Fitting a nanobody to a TetR/AcrR family ligand-binding domain

A site made mostly of loops poses an awkward chemical problem. Exposed backbone groups and charged side chains are well solvated, so a binder must replace the water it displaces with well-placed partners. Here such a site, which also takes in the end of a helix, lies on a TetR/AcrR family transcriptional regulator C-terminal ligand-binding domain-containing protein from Actinomycetes. All structures and binding effects described here are computed rather than measured.

The target sequence is: MPDGGTYEADLRAFLAATFALGSRPQVVELLRALMAEAQINAAFGERFRETFLAQRRAALGTIVERAVARGELPSGLTSQTVIDIVFGTLWYRVLAAHRPVDQALIDELVTVLTTRRQS

The starting binder is a 115-residue nanobody: QVQLQESGGGLVQPGGSLRLSCAASGSDRVFDLMGWYRQPPGKQREWVATINDKGTTYYADSVKGRFAISRDNAKNTVYLQMNDLKPEDTAVYYCNAKWKNDDSWGQGTQVTVSS

Structure prediction before any mutation:
Amino acid sequence: MPDGGTYEADLRAFLAATFALGSRPQVVELLRALMAEAQINAAFGERFRETFLAQRRAALGTIVERAVARGELPSGLTSQTVIDIVFGTLWYRVLAAHRPVDQALIDELVTVLTTRRQS
Amino acid sequence: QVQLQESGGGLVQPGGSLRLSCAASGSDRVFDLMGWYRQPPGKQREWVATINDKGTTYYADSVKGRFAISRDNAKNTVYLQMNDLKPEDTAVYYCNAKWKNDDSWGQGTQVTVSS
């Protein structure tokens, strides 16, 4: 049996830290304002994507690259799709749904993104 | 159906080298990923190195620069060249082959690094 605990644990720790930001009302309002400004101000948008967003994506990228190296990603998932699902879900909840990024969401994302179904 | 057979383990002095081999039988498939794990005495199994079907290699930090993994898809065999061996490399080494979400494991071969 492969030792899949490292990927699951790393992903869970990443989500807990990252989603803690999205659970604080003042931080959520700031994130909304920053993302809105990024869409309409070209110079700010470029900096925001190249610094803040890129750094968050790179941190997750490291975790997922290790999972690729160890064959811990479920078949049919790419590293890019894992990253997009995580940040897509975060930004959807923050920007559109205005719903909390809570422990239940973390648990569901970890399950979906780490469970390998044997044939 | 798929069976993995390791060979090449043994006793070696610190600084020495060993070459492990693992042949897969019972299937002609080219596995998505083949690799090596190890279980040191009294510890949990840990990842060592893997190589995918395109020849891309990955290594645990503890073995980078000392170990080299390779594979021969025609022989359905994966190799681990272990150089500059240290006492902490002492472990049972297991071969692993992955196809989609399925894993196959070998029985293990003992590597002991001791003076």
């Amino acid at each position: 049996m492969p030792d899949g605990g490292t990927y699951e644990a790393d992903l869970r720790a990443f989500l807990a830290a990252t989603f803690a930001l999205g659970s604080r009302p003042q931080v959520v309002e700031l994130l909304r304002a920053l993302m809105a400004e990024a869409q309409i101000n070209a110079a700010f948008g470029e900096r925001f994507r190249e610094t803040f967003l890129a750094q968050r994506r790179a941190a997750l990228g490291t975790i997922v690259e290790r999972a690729v190296a160890r064959g811990e990603l479920p078949s049919g998932l790419t590293s890019q799709t894992v990253i997009d699902i995580v940040f897509g879900t975060l930004w959807y909840r923050v920007l559109a749904a205005h719903r909390p990024v809570d422990q239940a969401l973390i648990d569901e994302l970890v399950t979906v993104l780490t469970t390998r179904r044997q044939s | 159906q798929v069976q993995l057979q390791e060979s090449g383990g043994g006793l070696v002095q610190p600084g020495g080298s060993l070459r492990l081999s693992c042949a897969a039988s019972g299937s002609d498939r080219v596995f998505d990923l083949m690799g090596w794990y190890r279980q040191p005495p009294g510890k949990q199994r840990e990842w060592v190195a893997t190589i995918n079907d395109k020849g891309t290699t990955y290594y645990a930090d503890s073995v980078k620069g000392r170990f080299a993994i390779s594979r021969d898809n025609a022989k359905n065999t994966v190799y681990l060249q272990m150089n500059d061996l240290k006492p902490e490399d002492t472990a049972v080494y297991y071969c692993n082959a992955k196809w989609k979400n399925d894993d196959s494991w070998g029985q293990g071969t003992q590597v002991t690094v001791s003076s």

Numbering runs sequentially along each chain and follows no antibody scheme. In the starting model, the binder's CDR3 loop lies against the target's C-terminal tail, while CDR2 and nearby framework residues meet the helix ending at target A69 and R70. Each mutation is made in the best binder so far, called the working design.

The first design changes D to Q at position 103 in CDR3, where the aspartate forms a salt bridge with target R116. This variant is predicted to lose affinity. The binder adopts a different pose, in which the glutamine only grazes target T6 and E8. Loss of the salt bridge probably contributes, and D103 stays.

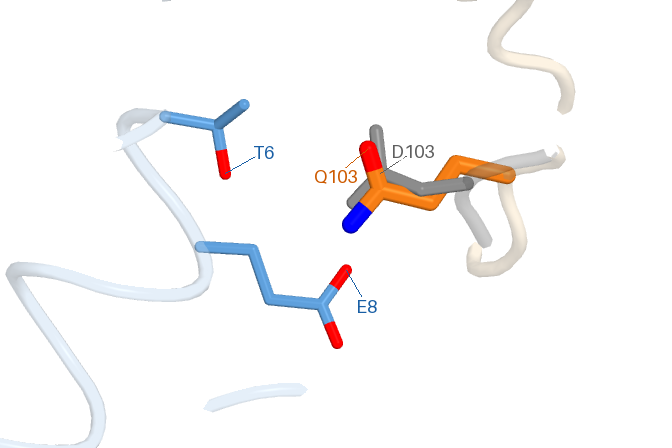
D to Q at position 103, with the old binder laid onto the new pose, the old side chain gray, the new one orange, and target T6 and E8 blue. These views use one predicted model apiece and draw its polar contacts as dashes; only those that persist from model to model count as bonds in the text.

The next mutation is N to G at position 101 in CDR3. The asparagine rests against target S75, R116 and R117 and hydrogen-bonds to each. The variant is predicted to be a far weaker binder than the working design. No reliable pose emerges, but glycine presumably both removes side-chain bonds and loosens the loop.

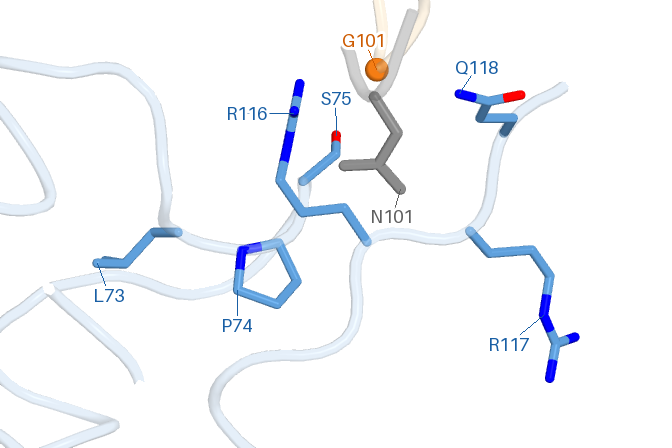
N to G at position 101, overlaid on the earlier pose, with target S75, R116 and R117.

Changing D to E at position 103 lengthens the side chain that pairs with target R116. The prediction classes this mutation as strongly affinity-reducing. The binder cannot be placed with confidence. Since glutamate keeps the negative charge, the position appears to depend on the shorter reach of aspartate as well.

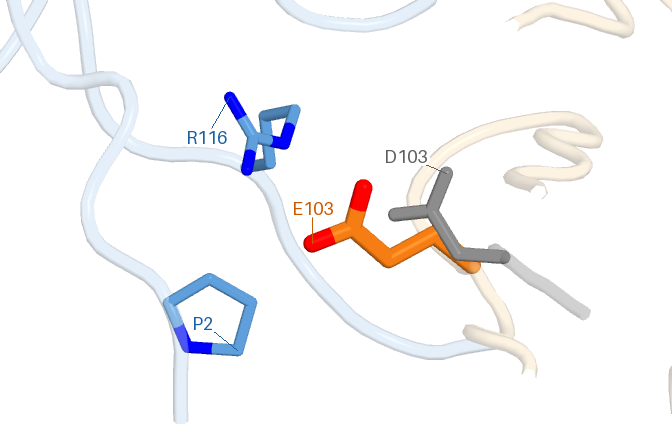
D to E at position 103, with target P2 and R116.

In CDR2, Y to L at position 58 replaces a ring that lies against target A69. The variant is expected to lose much of its affinity. Its pose is unresolved, though a shorter, branched hydrocarbon may be a poor substitute for a flat side chain with a polar tip.

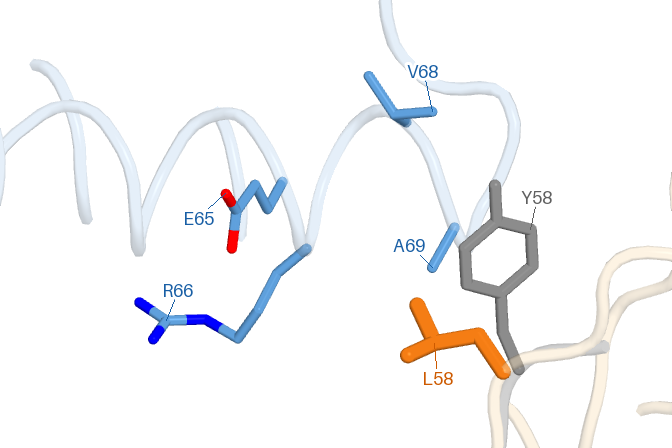
Y to L at position 58, overlaid on the earlier pose, with target E65, R66, V68 and A69.

In CDR1, L to I at position 33 alters a residue in faint contact with target V68 through G71. Modelled binding is far weaker than that of the working design. No dependable complex forms in the model. Moving the branch next to the backbone may crowd neighboring residues.

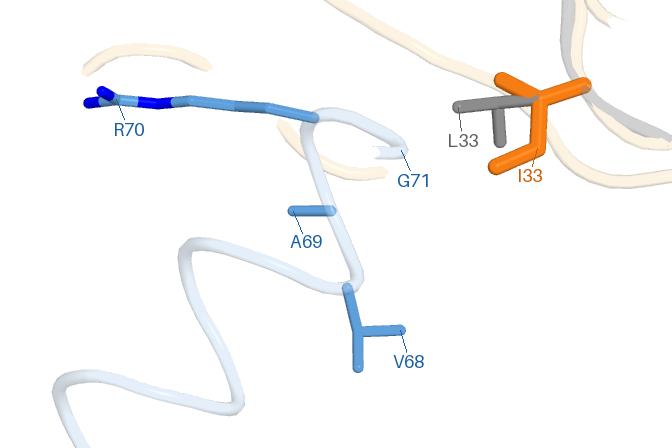
L to I at position 33, overlaid on the earlier pose, with target V68 through G71.

Another design changes Y to R at position 58, again replacing the ring beside target A69. The mutation is predicted to be affinity-enhancing, and it enters the working design. Arginine still lies against A69, but the pose shifts. Binder Y37 exchanges its hydrogen bond to the target R70 backbone for one to E72, and settles against target T6 and E72. Binder W47 and T50 lose their interactions with target A69. The benefit may therefore come from reseating the whole interface.

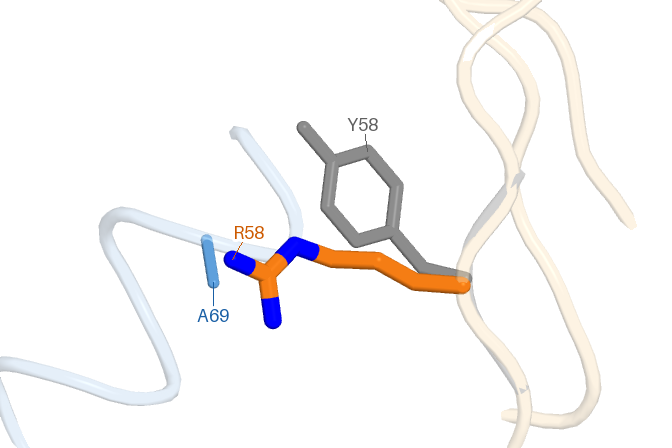
Y to R at position 58, with the old binder laid onto the new pose beside target A69.

With R58 in place, K to R at position 98 alters a CDR3 lysine that contacts target G71 and sits near the positive charge of target R116. The variant suffers a large predicted loss of affinity. Its placement is uncertain, but the bulkier guanidinium group may be hard to fit beside another arginine.

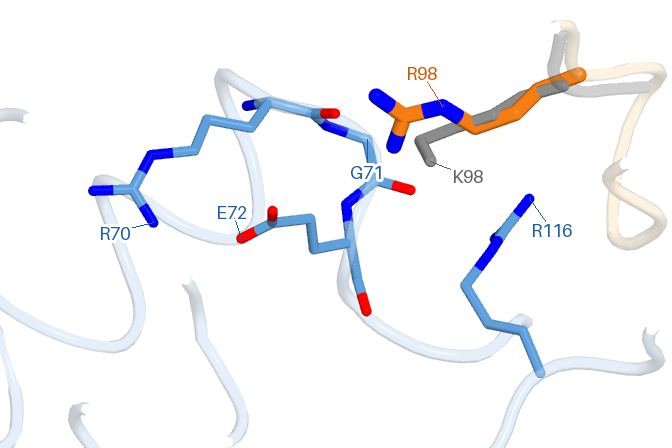
K to R at position 98, overlaid on the earlier pose, with target G71, E72 and R116.

Next comes S to P at position 104, where the CDR3 serine hydrogen-bonds to target S119. This variant is computed to bind far more weakly than the working design. It yields no trustworthy pose. Proline removes the hydroxyl and restricts the backbone, and either change could disturb contact with the tail.

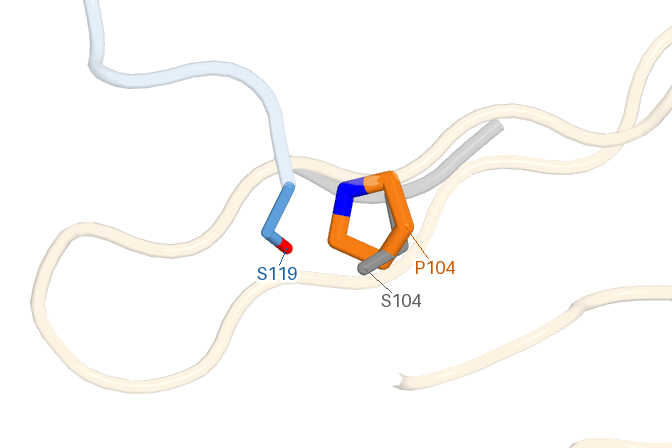
S to P at position 104, overlaid on the earlier pose, with target S119.

Changing R to K at position 58 exchanges the arginine against target A69 for another positive residue. The modelled effect is affinity-reducing. Lysine only brushes A69, and the backbone of binder D102 loses a hydrogen bond to target R116. Charge alone seems insufficient, so arginine's length or flat end probably matters.

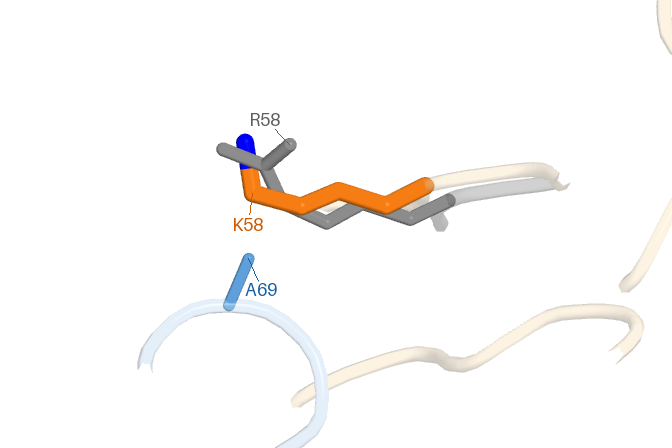
R to K at position 58, with target A69.

The mutation K to P at position 100 affects a CDR3 residue whose backbone hydrogen-bonds to target R116. Predicted affinity falls sharply. No pose is well supported. Even a backbone contact can be sensitive to substitution, and the proline ring may prevent the loop from taking the necessary shape.

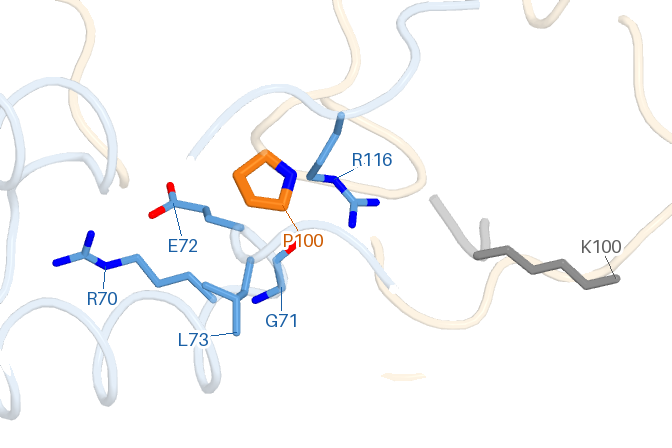
K to P at position 100, overlaid on the earlier pose, with target R70 through L73 and R116.

The next design changes L to F at position 33, where leucine now only skims target R70 and G71. It is predicted to be a stronger binder than the working design, and F33 is carried forward with R58. The ring presses against both target residues, while binder T50 gains contact with target R70 and binder D103 gains a hydrogen bond to target Q118. A broad aromatic face plausibly covers the helix end better than leucine or isoleucine can, since glycine leaves the backbone there accessible.

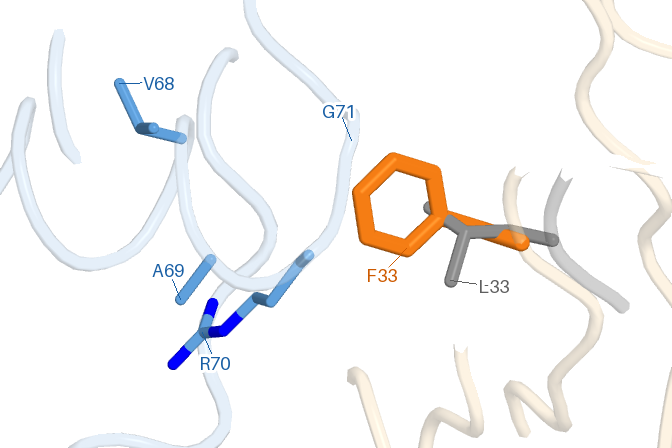
L to F at position 33, with target V68 through G71.

On this background, N to M at position 101 replaces a residue that hydrogen-bonds with target S75, contacts R116 and pairs backbone to backbone with R117. The mutation is computed to be strongly affinity-reducing. The model finds no convincing arrangement. Methionine, like glycine, lacks the amide, which suggests that this polar group is needed.

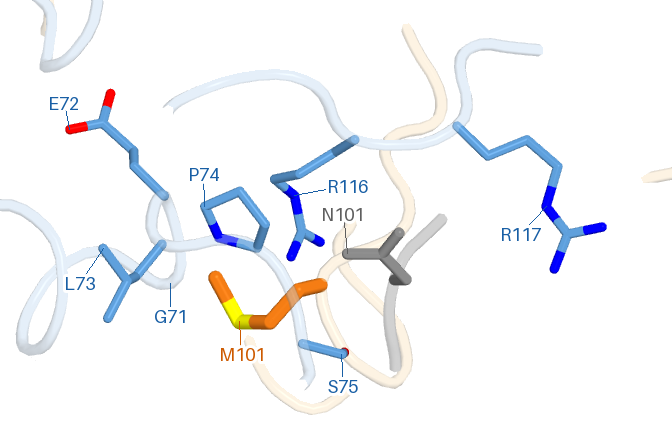
N to M at position 101, overlaid on the earlier pose, with target S75, R116 and R117.

In CDR2, T to S at position 50 removes a methyl group from a residue resting against target R70. The variant is expected to keep about the same affinity. Serine makes little contact with R70, while binder F33 gains contact with target A69, perhaps in compensation. The working design retains T50.

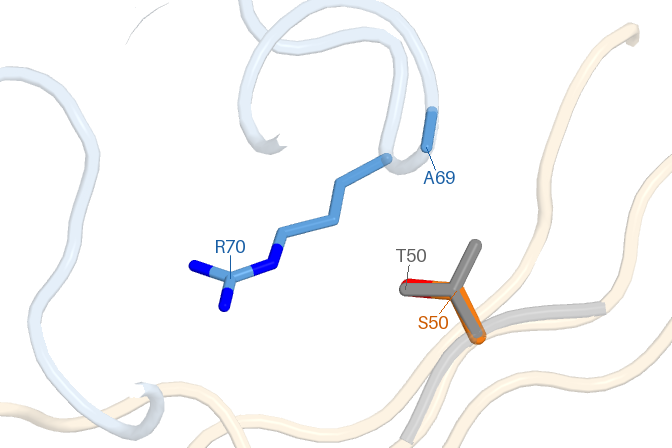
T to S at position 50, with target A69 and R70.

Changing K to D at position 100 reverses the charge of the residue whose backbone bonds to target R116. Predicted binding is much weaker than for the working design. The aspartate's backbone bonds to target S75 and R116, and binder K98 is no longer close to R116. However, binder D103 loses its salt bridge to target R116 and its backbone pairing with R117. As proline may do, aspartate seems to upset the loop's alignment with the tail.

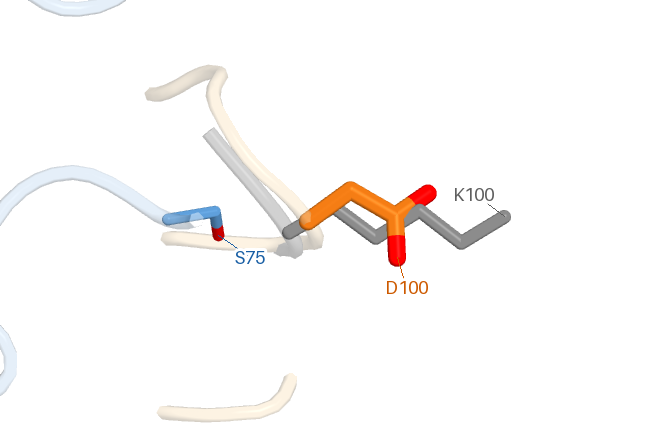
K to D at position 100, with target S75.

The mutation T to N at position 50 puts an amide where threonine meets target R70. It is classed as roughly affinity-neutral in the prediction. Asparagine hydrogen-bonds to the backbone of target A69 instead, apparently an even trade, and T50 again stays.

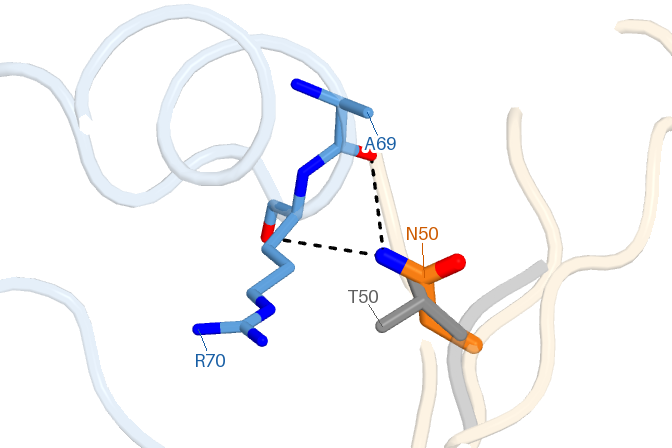
T to N at position 50, with target A69 and R70.

Next is D to G at position 103. The aspartate now forms a salt bridge with target R116, a hydrogen bond to Q118, and backbone pairings with R117 and S119. The variant loses a great deal of modelled affinity. Glycine makes only glancing contact with target T115 and R117, and binder K98, K100 and N101 all lose interactions with target R116. D103 thus appears to hold the tail in place for its neighbors.

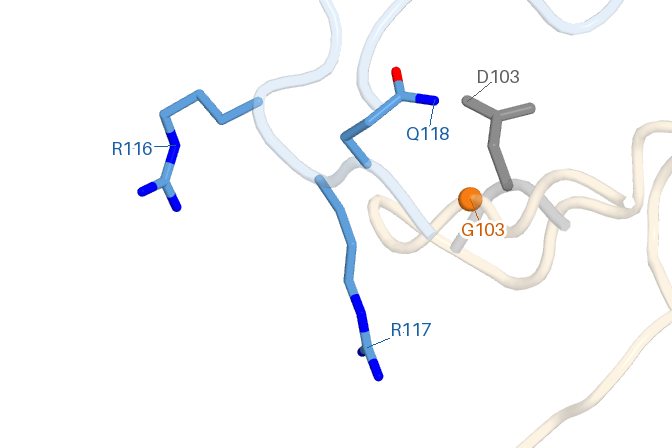
D to G at position 103, with target R116, R117 and Q118.

Changing K to L at position 98 removes a positive charge near target R116, from a residue lying against target G71 and E72. The variant is expected to be a far weaker binder than the working design. No reliable pose is available to explain why. Together with the arginine result, this suggests that lysine's slender, charged side chain is worth more than any repulsion costs.

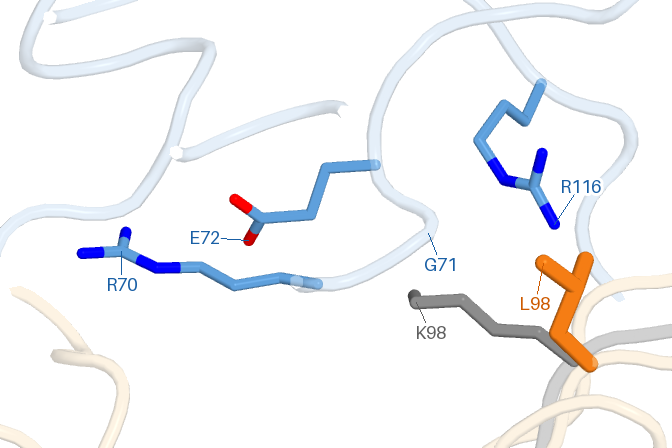
K to L at position 98, overlaid on the earlier pose, with target G71, E72 and R116.

The mutation R to I at position 58 replaces an arginine that by now only grazes target A69. Its predicted effect is strongly affinity-reducing. Isoleucine sits more firmly against A69, yet hydrogen bonds disappear from binder W47 to target G4, from binder N101 to target S75, and from binder D103 to target Q118. As with leucine, a branched hydrocarbon here may seat the rest of the binder poorly.

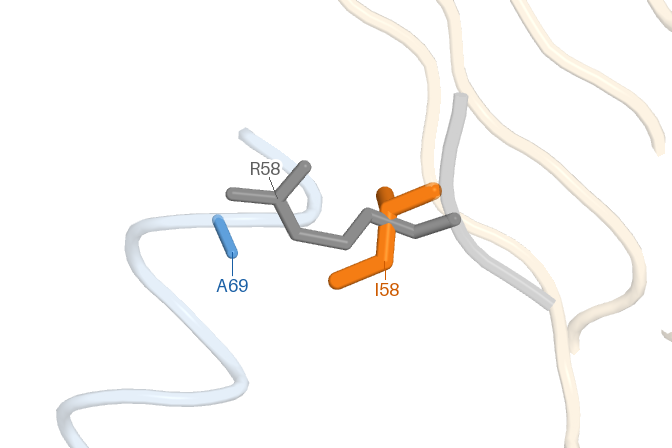
R to I at position 58, with target A69.

The best design overall carries Y to R at position 58 and L to F at position 33. It is predicted to bind far better than the starting nanobody, and its interface is modelled with confidence.

Its sequence is: QVQLQESGGGLVQPGGSLRLSCAASGSDRVFDFMGWYRQPPGKQREWVATINDKGTTRYADSVKGRFAISRDNAKNTVYLQMNDLKPEDTAVYYCNAKWKNDDSWGQGTQVTVSS

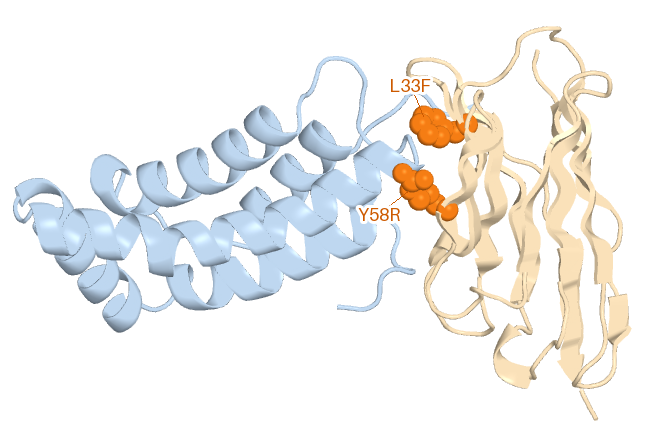
The whole final complex, with the target pale blue, the binder pale orange, and the mutated side chains F33 and R58 as orange spheres.

Against this target, the predictions favor a CDR3 that runs along the tail from R116 to S119, combining backbone hydrogen bonds with short polar side chains. Binder D103 and N101 are central, and K98, K100 and S104 are each preferred to the replacements tried. Binder D102 forms a salt bridge with target R117, and framework residues Y37, W47 and W105 add hydrogen bonds, although no mutation tests their importance.

At the target's helix end, the predictions favor an aromatic ring at binder position 33 and arginine at 58, while position 50 accepts threonine, serine or asparagine. They argue against isoleucine at 33, branched hydrocarbons at 58, a negative charge at 100, and glycine or proline at the CDR3 positions where these were tried. They also discourage treating like charges as interchangeable, since glutamate at 103, arginine at 98 and lysine at 58 each preserve the charge yet lower predicted affinity.